# Fitting a nanobody to an acyl carrier protein

How does a protein grip a surface that mixes charge with grease? Burying a carboxylate costs it its water, so a binder must offer polar partners while covering the hydrocarbon next door. That is the problem posed by this site on the acyl carrier protein of Xanthomonas oryzae pv. oryzae, where short helices and loops set aspartates and a lysine among nonpolar side chains.

The target: MPISSPANRRHDRNTLHVHFRLTSLQQATRRDRMTQETFIENFISATDFQEPVEVTLDTVLLELPEWDSLAALGVIVMFDMEYSKTITGDDLTAAITVGDLYKLTEA

The starting nanobody: EVQLVESGGGQVETGGSLRLSCQASGSLDKFISLAWFRQRPGKEREFVATIIYRYGITTYGSSVKGRFTISRDNAKSTVYLQMNSLKPEDTAVYYCYAARGFLESWGQGTQVTVSS

In silico complex, binder last:
Amino acid sequence: MPISSPANRRHDRNTLHVHFRLTSLQQATRRDRMTQETFIENFISATDFQEPVEVTLDTVLLELPEWDSLAALGVIVMFDMEYSKTITGDDLTAAITVGDLYKLTEA
Amino acid sequence: EVQLVESGGGQVETGGSLRLSCQASGSLDKFISLAWFRQRPGKEREFVATIIYRYGITTYGSSVKGRFTISRDNAKSTVYLQMNSLKPEDTAVYYCYAARGFLESWGQGTQVTVSS
Repeated sequence: MPISSPANRRHDRNTLHVHFRLTSLQQATRRDRMTQETFIENFISATDFQEPVEVTLDTVLLELPEWDSLAALGVIVMFDMEYSKTITGDDLTAAITVGDLYKLTEA
Repeated sequence: EVQLVESGGGQVETGGSLRLSCQASGSLDKFISLAWFRQRPGKEREFVATIIYRYGITTYGSSVKGRFTISRDNAKSTVYLQMNSLKPEDTAVYYCYAARGFLESWGQGTQVTVSS
């Protein structure tokens, strides 16, 4: 039975046959943005801040009101658990921005 | 605890280039990370670029990426900011910044003015 193809991906993974895909460049750009957004979520969760705070890759760590040695320890644990990377306290405190931390995941 | 002295600021036309220098007191060991910040007229101070000394990782603010380059010279205890393709929006006081763990140091600032 021929039927027009849907142009969209389905959230629930419906088995109907569909099929537009992002280009390879568009897919790479989308993956990078989602990866960055995931890192920011992991960072916020790892710090366990009591008050909500907006975080971007440009955020300066020492300007975060609750950034301290305990938050930094949480981030070290998160690097091990989420990215399989062992970083030291000295490695982490060398970072100035959240973006600097993100780049350690890419090393 | 690290003392920082910026130089190289000045006036330049749109599209021009300028190189800022920041001399640090004492030697730059692997635990010192360096950055440039700026404060544009009527705005809060904002991040421009970082260099993570022990890893050689550099990071740039979105408004300067591709135009500015941070670099270091350990022998001279100096960090540089090469600013190319300057725009009037880059007019600001530029500050050198150093951090060692939770200890931070700021330079006095150097004025950069980009004319139309």

Every structure and outcome here reflects a prediction model's view of the interface, and none is a laboratory measurement. Residues are numbered sequentially along each chain, without an antibody numbering scheme. Each round mutates the reference, the best design so far.

## Thr50Pro and Glu104Pro

Would this variant be preferred over the starting design? No, the reference is predicted to bind far better.

In the binder's CDR2, Thr50 rests on target Ile96 and hydrogen-bonds to target Asp100, while Glu104 in CDR3 lies against target Leu62. The variant has no reliable pose. Proline lacks both a hydroxyl and a backbone NH, so either mutation could disturb the binding surface.

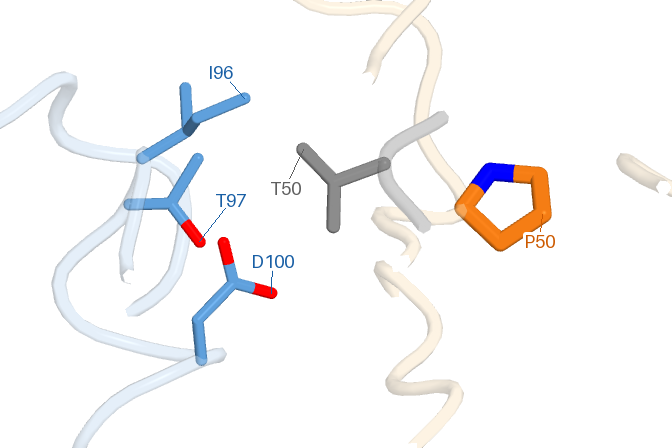
Thr50Pro laid onto the earlier pose near target Ile96, Thr97 and Asp100, with the old side chain gray, the new one orange and target residues blue. These views use one predicted model apiece and draw its polar contacts as dashes; the text counts only contacts that most of the models share.

## Ser33Val, Tyr55Trp and Thr58Tyr

Which direction does binding move with these mutations? Steeply downward, in the prediction.

Binder Ser33, in CDR1, hydrogen-bonds to the backbone of target Ala94. In CDR2, Tyr55 hydrogen-bonds to target Asp91 and leans on target Leu104, and the backbone of Thr58 bonds to target Lys103. The model cannot place the variant confidently. Lost hydroxyls or added bulk may be responsible, but we cannot single out a mutation.

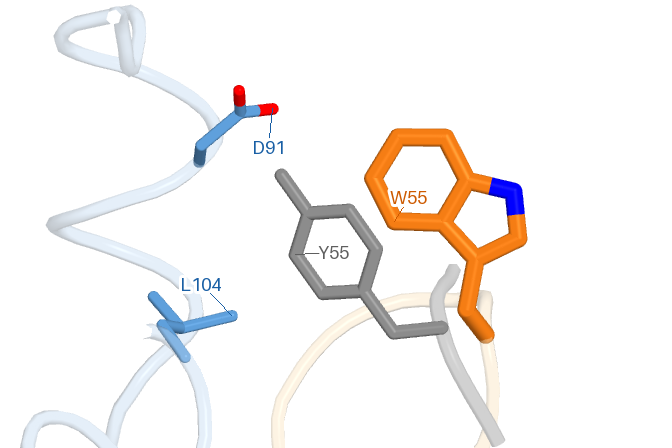
Tyr55Trp laid onto the earlier pose beside target Asp91 and Leu104.

## Ile32Leu, Tyr53Ile and Arg54Lys

Is the binder improved by this trio? It appears so: predicted binding strengthens.

In CDR1, Leu32 settles against target Asp90 and Ala94, where isoleucine had no steady contact. In CDR2, Lys54 preserves arginine's salt bridge to target Asp91, and position 53 makes no lasting contact either way. Elsewhere, the backbone of binder Ser62 gains a hydrogen bond to target Asp58, and framework Phe37 shifts from target Val60 to Ile96.

Leucine's different branching may fit the helix better, though no mutation is tested alone. All three enter the reference.

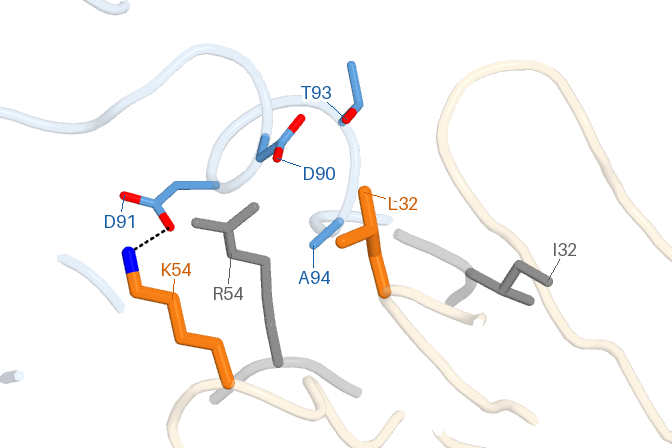
Arg54Lys and Ile32Leu with target Asp90, Asp91, Thr93 and Ala94.

## Lys54Ala and Thr59Ser

Does this pair compromise binding? Yes, the model expects a severe loss.

Alanine cannot replace binder Lys54 in its salt bridge to target Asp91. In CDR2, Thr59 nestles against target Gly99 and Asp100 and hydrogen-bonds to the latter; serine keeps the hydroxyl but drops the methyl group. No dependable pose emerges, and the missing charge, the missing methyl or both could matter.

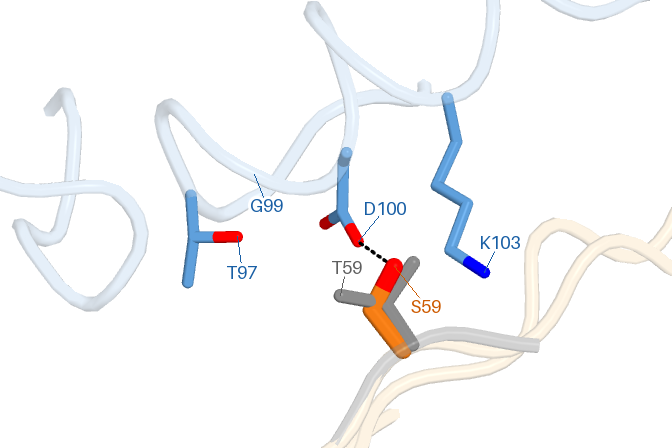
Thr59Ser with target Thr97, Gly99, Asp100 and Lys103.

## Thr58Leu

What is the predicted consequence of Thr58Leu for binding? Negligible.

Binder position 58 reaches target Lys103 through a backbone hydrogen bond, which leucine retains. The threonine side chain therefore seems replaceable, but with nothing gained, the reference stays.

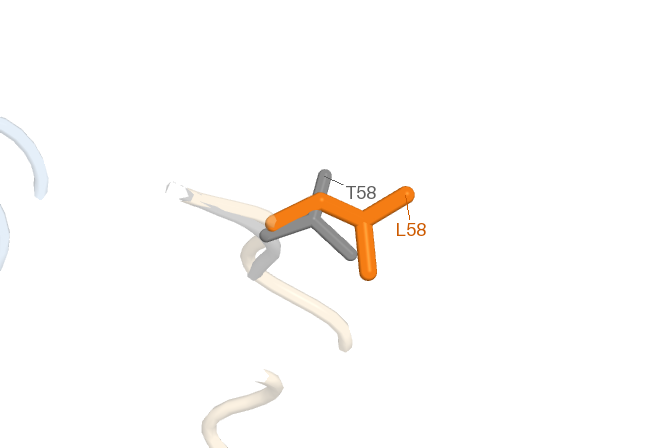
Thr58Leu, with no target residue close enough to be drawn.

## Ile57Val, Thr58Glu and Gly101Pro

Would this variant be preferred over the reference? No, they are predicted to bind about equally.

Binder Val57 lies against target Lys103, as isoleucine does. Glu58 only grazes that lysine, losing the backbone hydrogen bond and forming no salt bridge despite its opposite charge. In CDR3, Pro101 brushes target Asp90 where glycine brushes target Thr93. These changes may be individually minor or may offset each other.

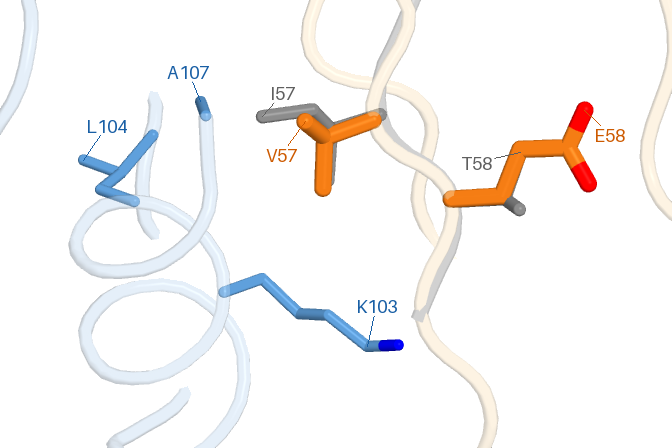
Ile57Val and Thr58Glu with target Lys103, Leu104 and Ala107.

## Lys30Asn and Glu104Arg

Which way does binding move here? Upward, by the model's estimate, and both mutations are carried forward.

Binder position 30, in CDR1, has no steady contact before or after. Arg104 lightly touches target Leu62 and Thr93, where glutamate only skims Leu62. Such slender contacts hardly explain the gain. Replacing a negative charge with a positive one may suit this acidic target, but the pair cannot be separated.

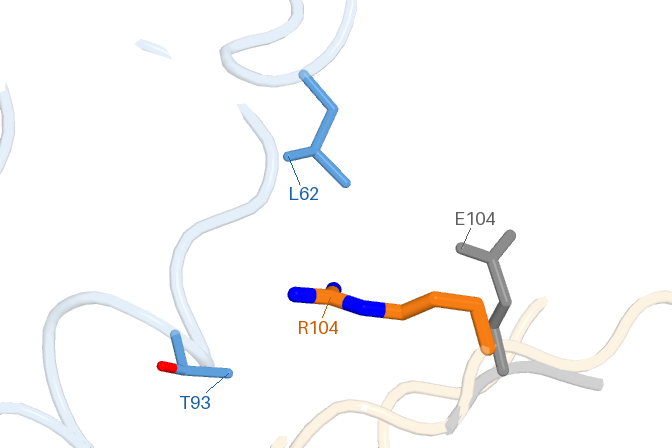
Glu104Arg with target Leu62 and Thr93.

## Tyr55Asn and Ile57Met

Is the binder improved by these CDR2 mutations? It appears not; predicted binding worsens sharply.

Binder Asn55 loses tyrosine's hydrogen bond to target Asp91 and its packing on Asp91 and Leu104. Met57 spreads beyond target Lys103 onto Asp100 and Leu104, while binder Leu32 leaves target Asp90. A plausible reading is that asparagine is too short for tyrosine's job and methionine's wider contact does not compensate.

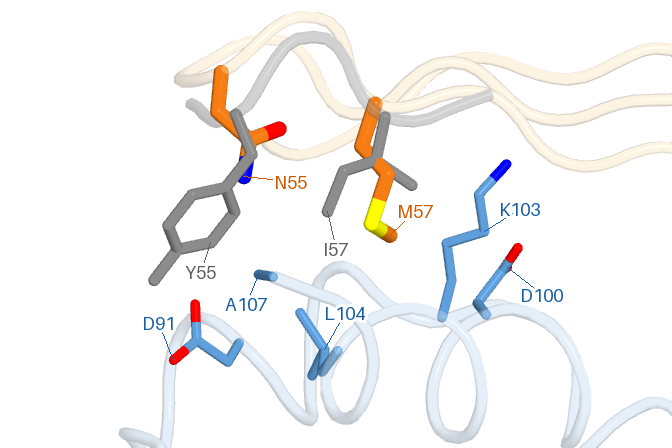
Ile57Met and Tyr55Asn with target Asp91, Asp100, Lys103, Leu104 and Ala107.

## Thr58Ala and Arg104Ser

Is binding compromised by these smaller side chains? Yes, heavily, according to the prediction.

Binder Ala58 loses the backbone hydrogen bond to target Lys103, and Ser104 gives up arginine's light touch on target Leu62 and Thr93. The Glu58 variant lost that same bond without an overall penalty, so these contacts do not account for so large a drop. Arginine's charge may contribute.

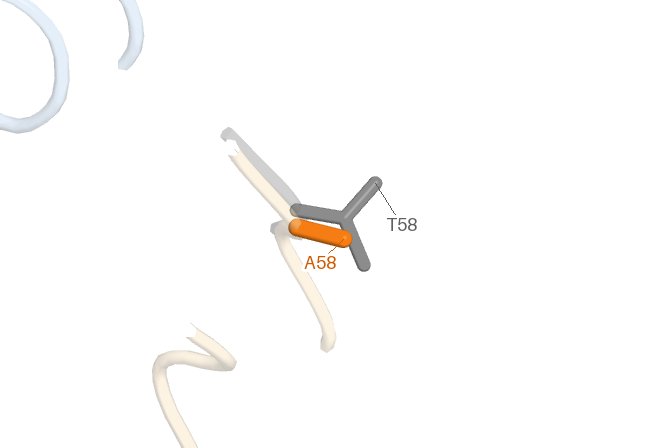
Thr58Ala, with no target residue near enough to show.

## Gly101Pro

What verdict describes the predicted effect of Gly101Pro alone? Neutral.

Binder position 101 again trades a glancing contact with target Thr93 for one with Asp90. Binder Thr50 loses its hydrogen bond to target Asp100 but gains packing on target Ile96, as does framework Phe47. The loop seems to tolerate proline's rigidity without profiting, and glycine stays.

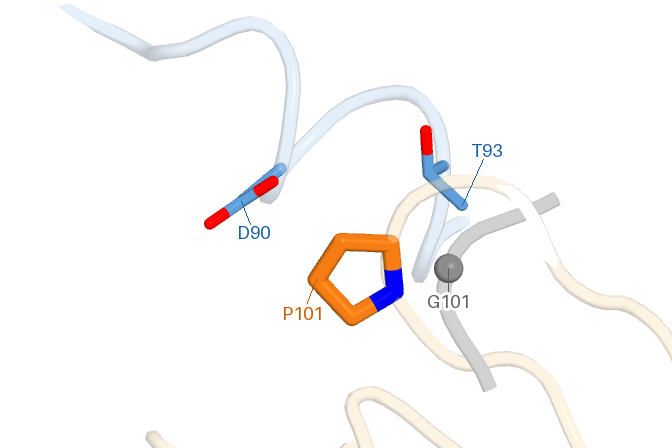
Gly101Pro with target Asp90 and Thr93.

## Ala99Val

Would Ala99Val be preferred over the reference? Yes, it is predicted to bind better.

In the binder's CDR3, alanine scarcely reaches target Thr93, whereas valine packs against both Thr93 and Ile96. Binder Thr59 also gains contact with target Lys103, and Arg104 with target Leu62. Here the credit belongs to a single mutation, whose extra methyl groups probably fill a nonpolar gap. Val99 joins the reference.

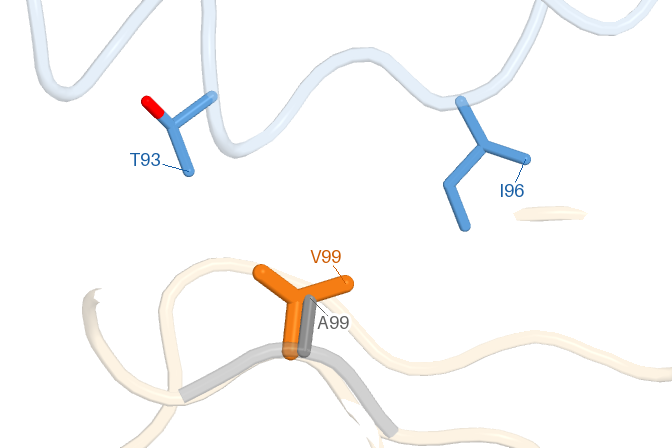
Ala99Val with target Thr93 and Ile96.

## Thr59Gln

In which direction does Thr59Gln take binding? Downward, the model says.

Binder Gln59 still lies against target Gly99, Asp100 and Lys103, but threonine's hydrogen bond to Asp100 disappears, along with the backbone bond from binder Thr58 to target Lys103. The longer side chain probably carries its polar group out of position. Being polar is apparently not enough here.

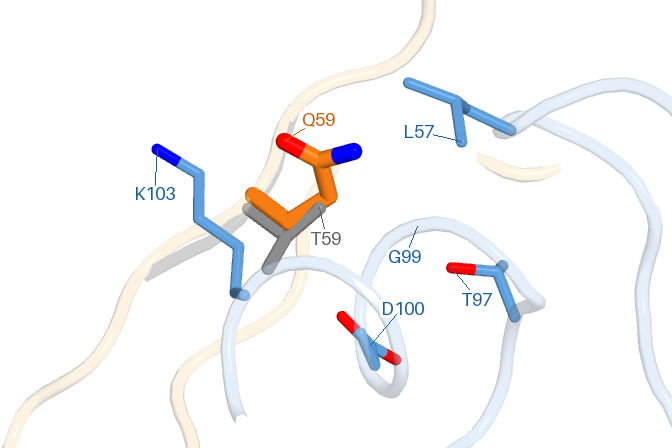
Thr59Gln with target Leu57, Thr97, Gly99, Asp100 and Lys103.

## Leu32Phe

Does Leu32Phe improve the binder? It appears not; predicted binding hardly changes.

Binder Leu32 now covers target Asp90, Thr93 and Ala94, and phenylalanine covers the same residues. There seems to be room for a ring but no extra reward for it, so leucine remains.

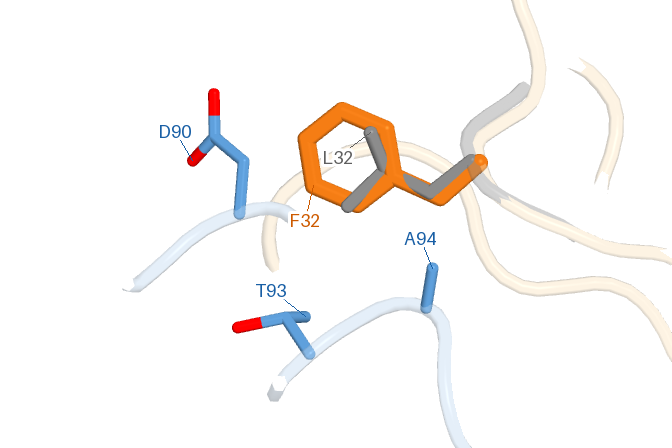
Leu32Phe with target Asp90, Thr93 and Ala94.

## Ser33Arg, Thr58Ala and Arg104Tyr

Do these mutations compromise binding? Yes, the predicted loss is large.

The model finds no convincing pose. In the reference, binder Ser33 bonds to the backbone of target Ala94, Thr58 bonds to target Lys103, and Arg104 now bonds to the backbone of target Thr93 while resting on target Leu62. Arginine may be too bulky for serine's place, but all of these interactions are at risk together.

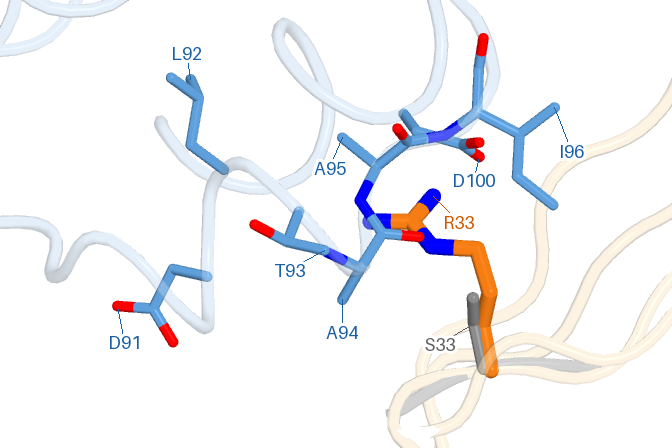
Ser33Arg laid onto the earlier pose among target Asp91, Thr93, Ala94, Ile96 and Asp100.

## Ser33Asp and Thr59Gln

What is the predicted consequence of this pair? Collapse.

No trustworthy pose remains. Gln59 alone was harmful but still allowed one, which suggests that binder Asp33 adds damage. A carboxylate cannot donate a hydrogen bond to the backbone of target Ala94 as serine can, and it brings negative charge toward an acidic surface.

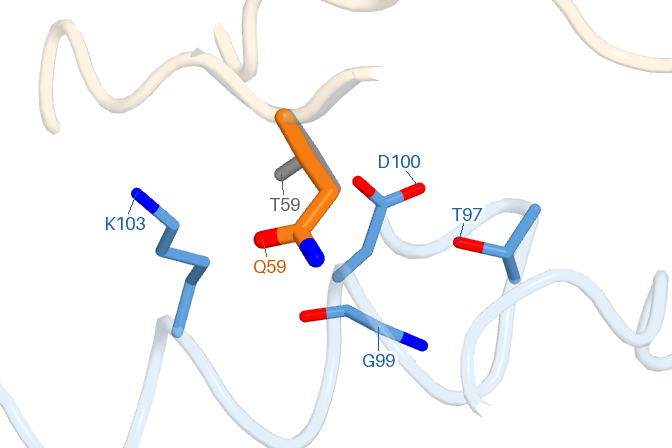
Thr59Gln laid onto the earlier pose near target Thr97, Gly99, Asp100 and Lys103.

## Ser33Glu and Thr59Ser

Would this variant be favored over the reference? No, the reference is expected to bind far better.

Again the pose is unresolved. Binder Glu33 puts a longer acid where serine meets target Ala94, and Ser59 removes a methyl group beside target Gly99, Asp100 and Lys103. Both variants carrying Ser59 fare badly, as does every replacement of Ser33, but always alongside other mutations.

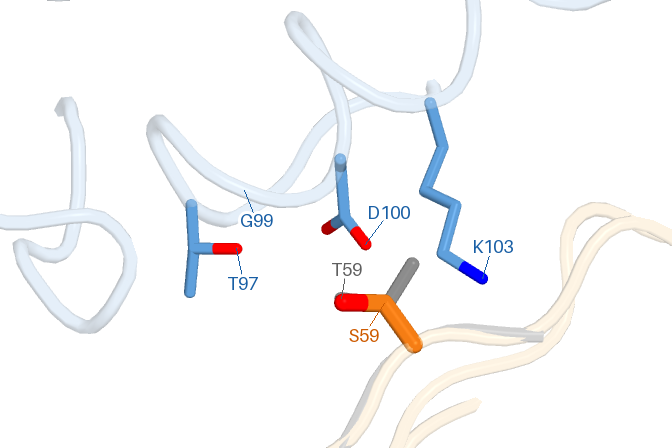
Thr59Ser laid onto the earlier pose near target Thr97, Gly99, Asp100 and Lys103.

## Leu34Val, Thr58Leu and Leu103Gly

Where does binding move with this set? Essentially nowhere; the prediction stays flat.

Binder positions 34 in CDR1 and 103 in CDR3 make no steady contact before or after, and Leu58 again keeps the backbone bond to target Lys103. Binder Thr59 loses its packing on that lysine, and Arg104 its bond to target Thr93, so neither interaction seems indispensable. The reference stands.

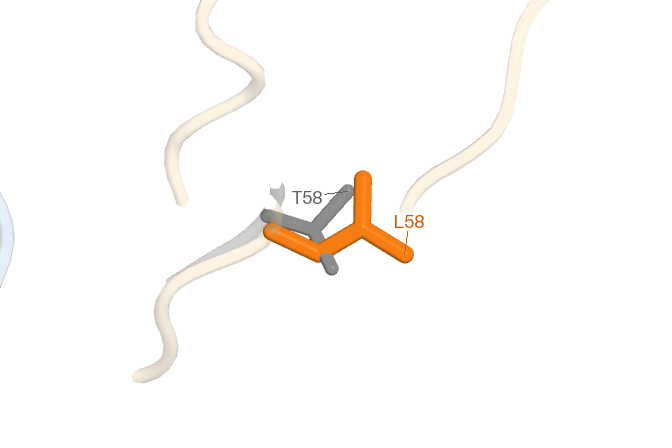
Thr58Leu, with no target residue within drawing range.

## What does this target want from a binder?

The best design carries Lys30Asn, Ile32Leu, Tyr53Ile, Arg54Lys, Ala99Val and Glu104Arg. It has a confidently modelled interface and is predicted to bind far better than the start.

Its sequence: EVQLVESGGGQVETGGSLRLSCQASGSLDNFLSLAWFRQRPGKEREFVATIIIKYGITTYGSSVKGRFTISRDNAKSTVYLQMNSLKPEDTAVYYCYAVRGFLRSWGQGTQVTVSS

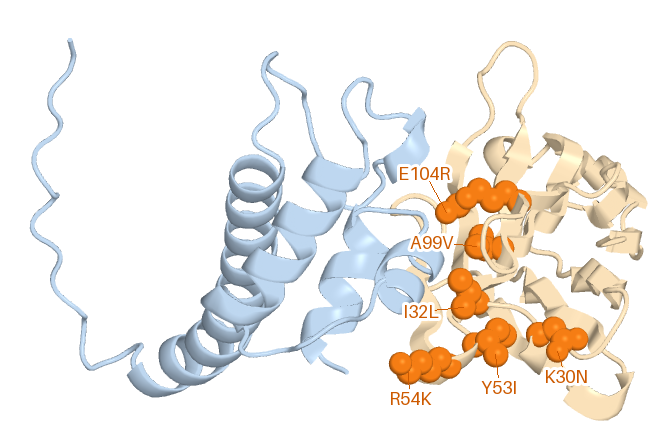
The final complex, with the target pale blue, the binder pale orange and side chains that differ from the start as orange spheres.

The predictions favor nonpolar cover for the target surface around Thr93, Ala94 and Ile96. Valine at binder position 99 has the clearest support, with leucine or phenylalanine at 32. Binder Phe37, Phe47 and Tyr97 extend that cover across target Val60, Ile96 and Thr97.

They also favor well-placed polar partners. Binder Lys54 and Tyr55 meet target Asp91, Thr50 and Thr59 meet target Asp100, Ser62 meets target Asp58, and the small Ser33 meets the backbone of target Ala94. Binder Arg104 lies over target Leu62, and Ile57 rests on target Lys103, while position 58 works through its backbone and accepts leucine.

The predictions argue against glutamine at binder position 59. With less certainty, because the mutations come in groups, they discourage prolines at 50 and 104, acidic or larger residues at 33, serine at 59, and giving up Tyr55 or the positive charges at 54 and 104.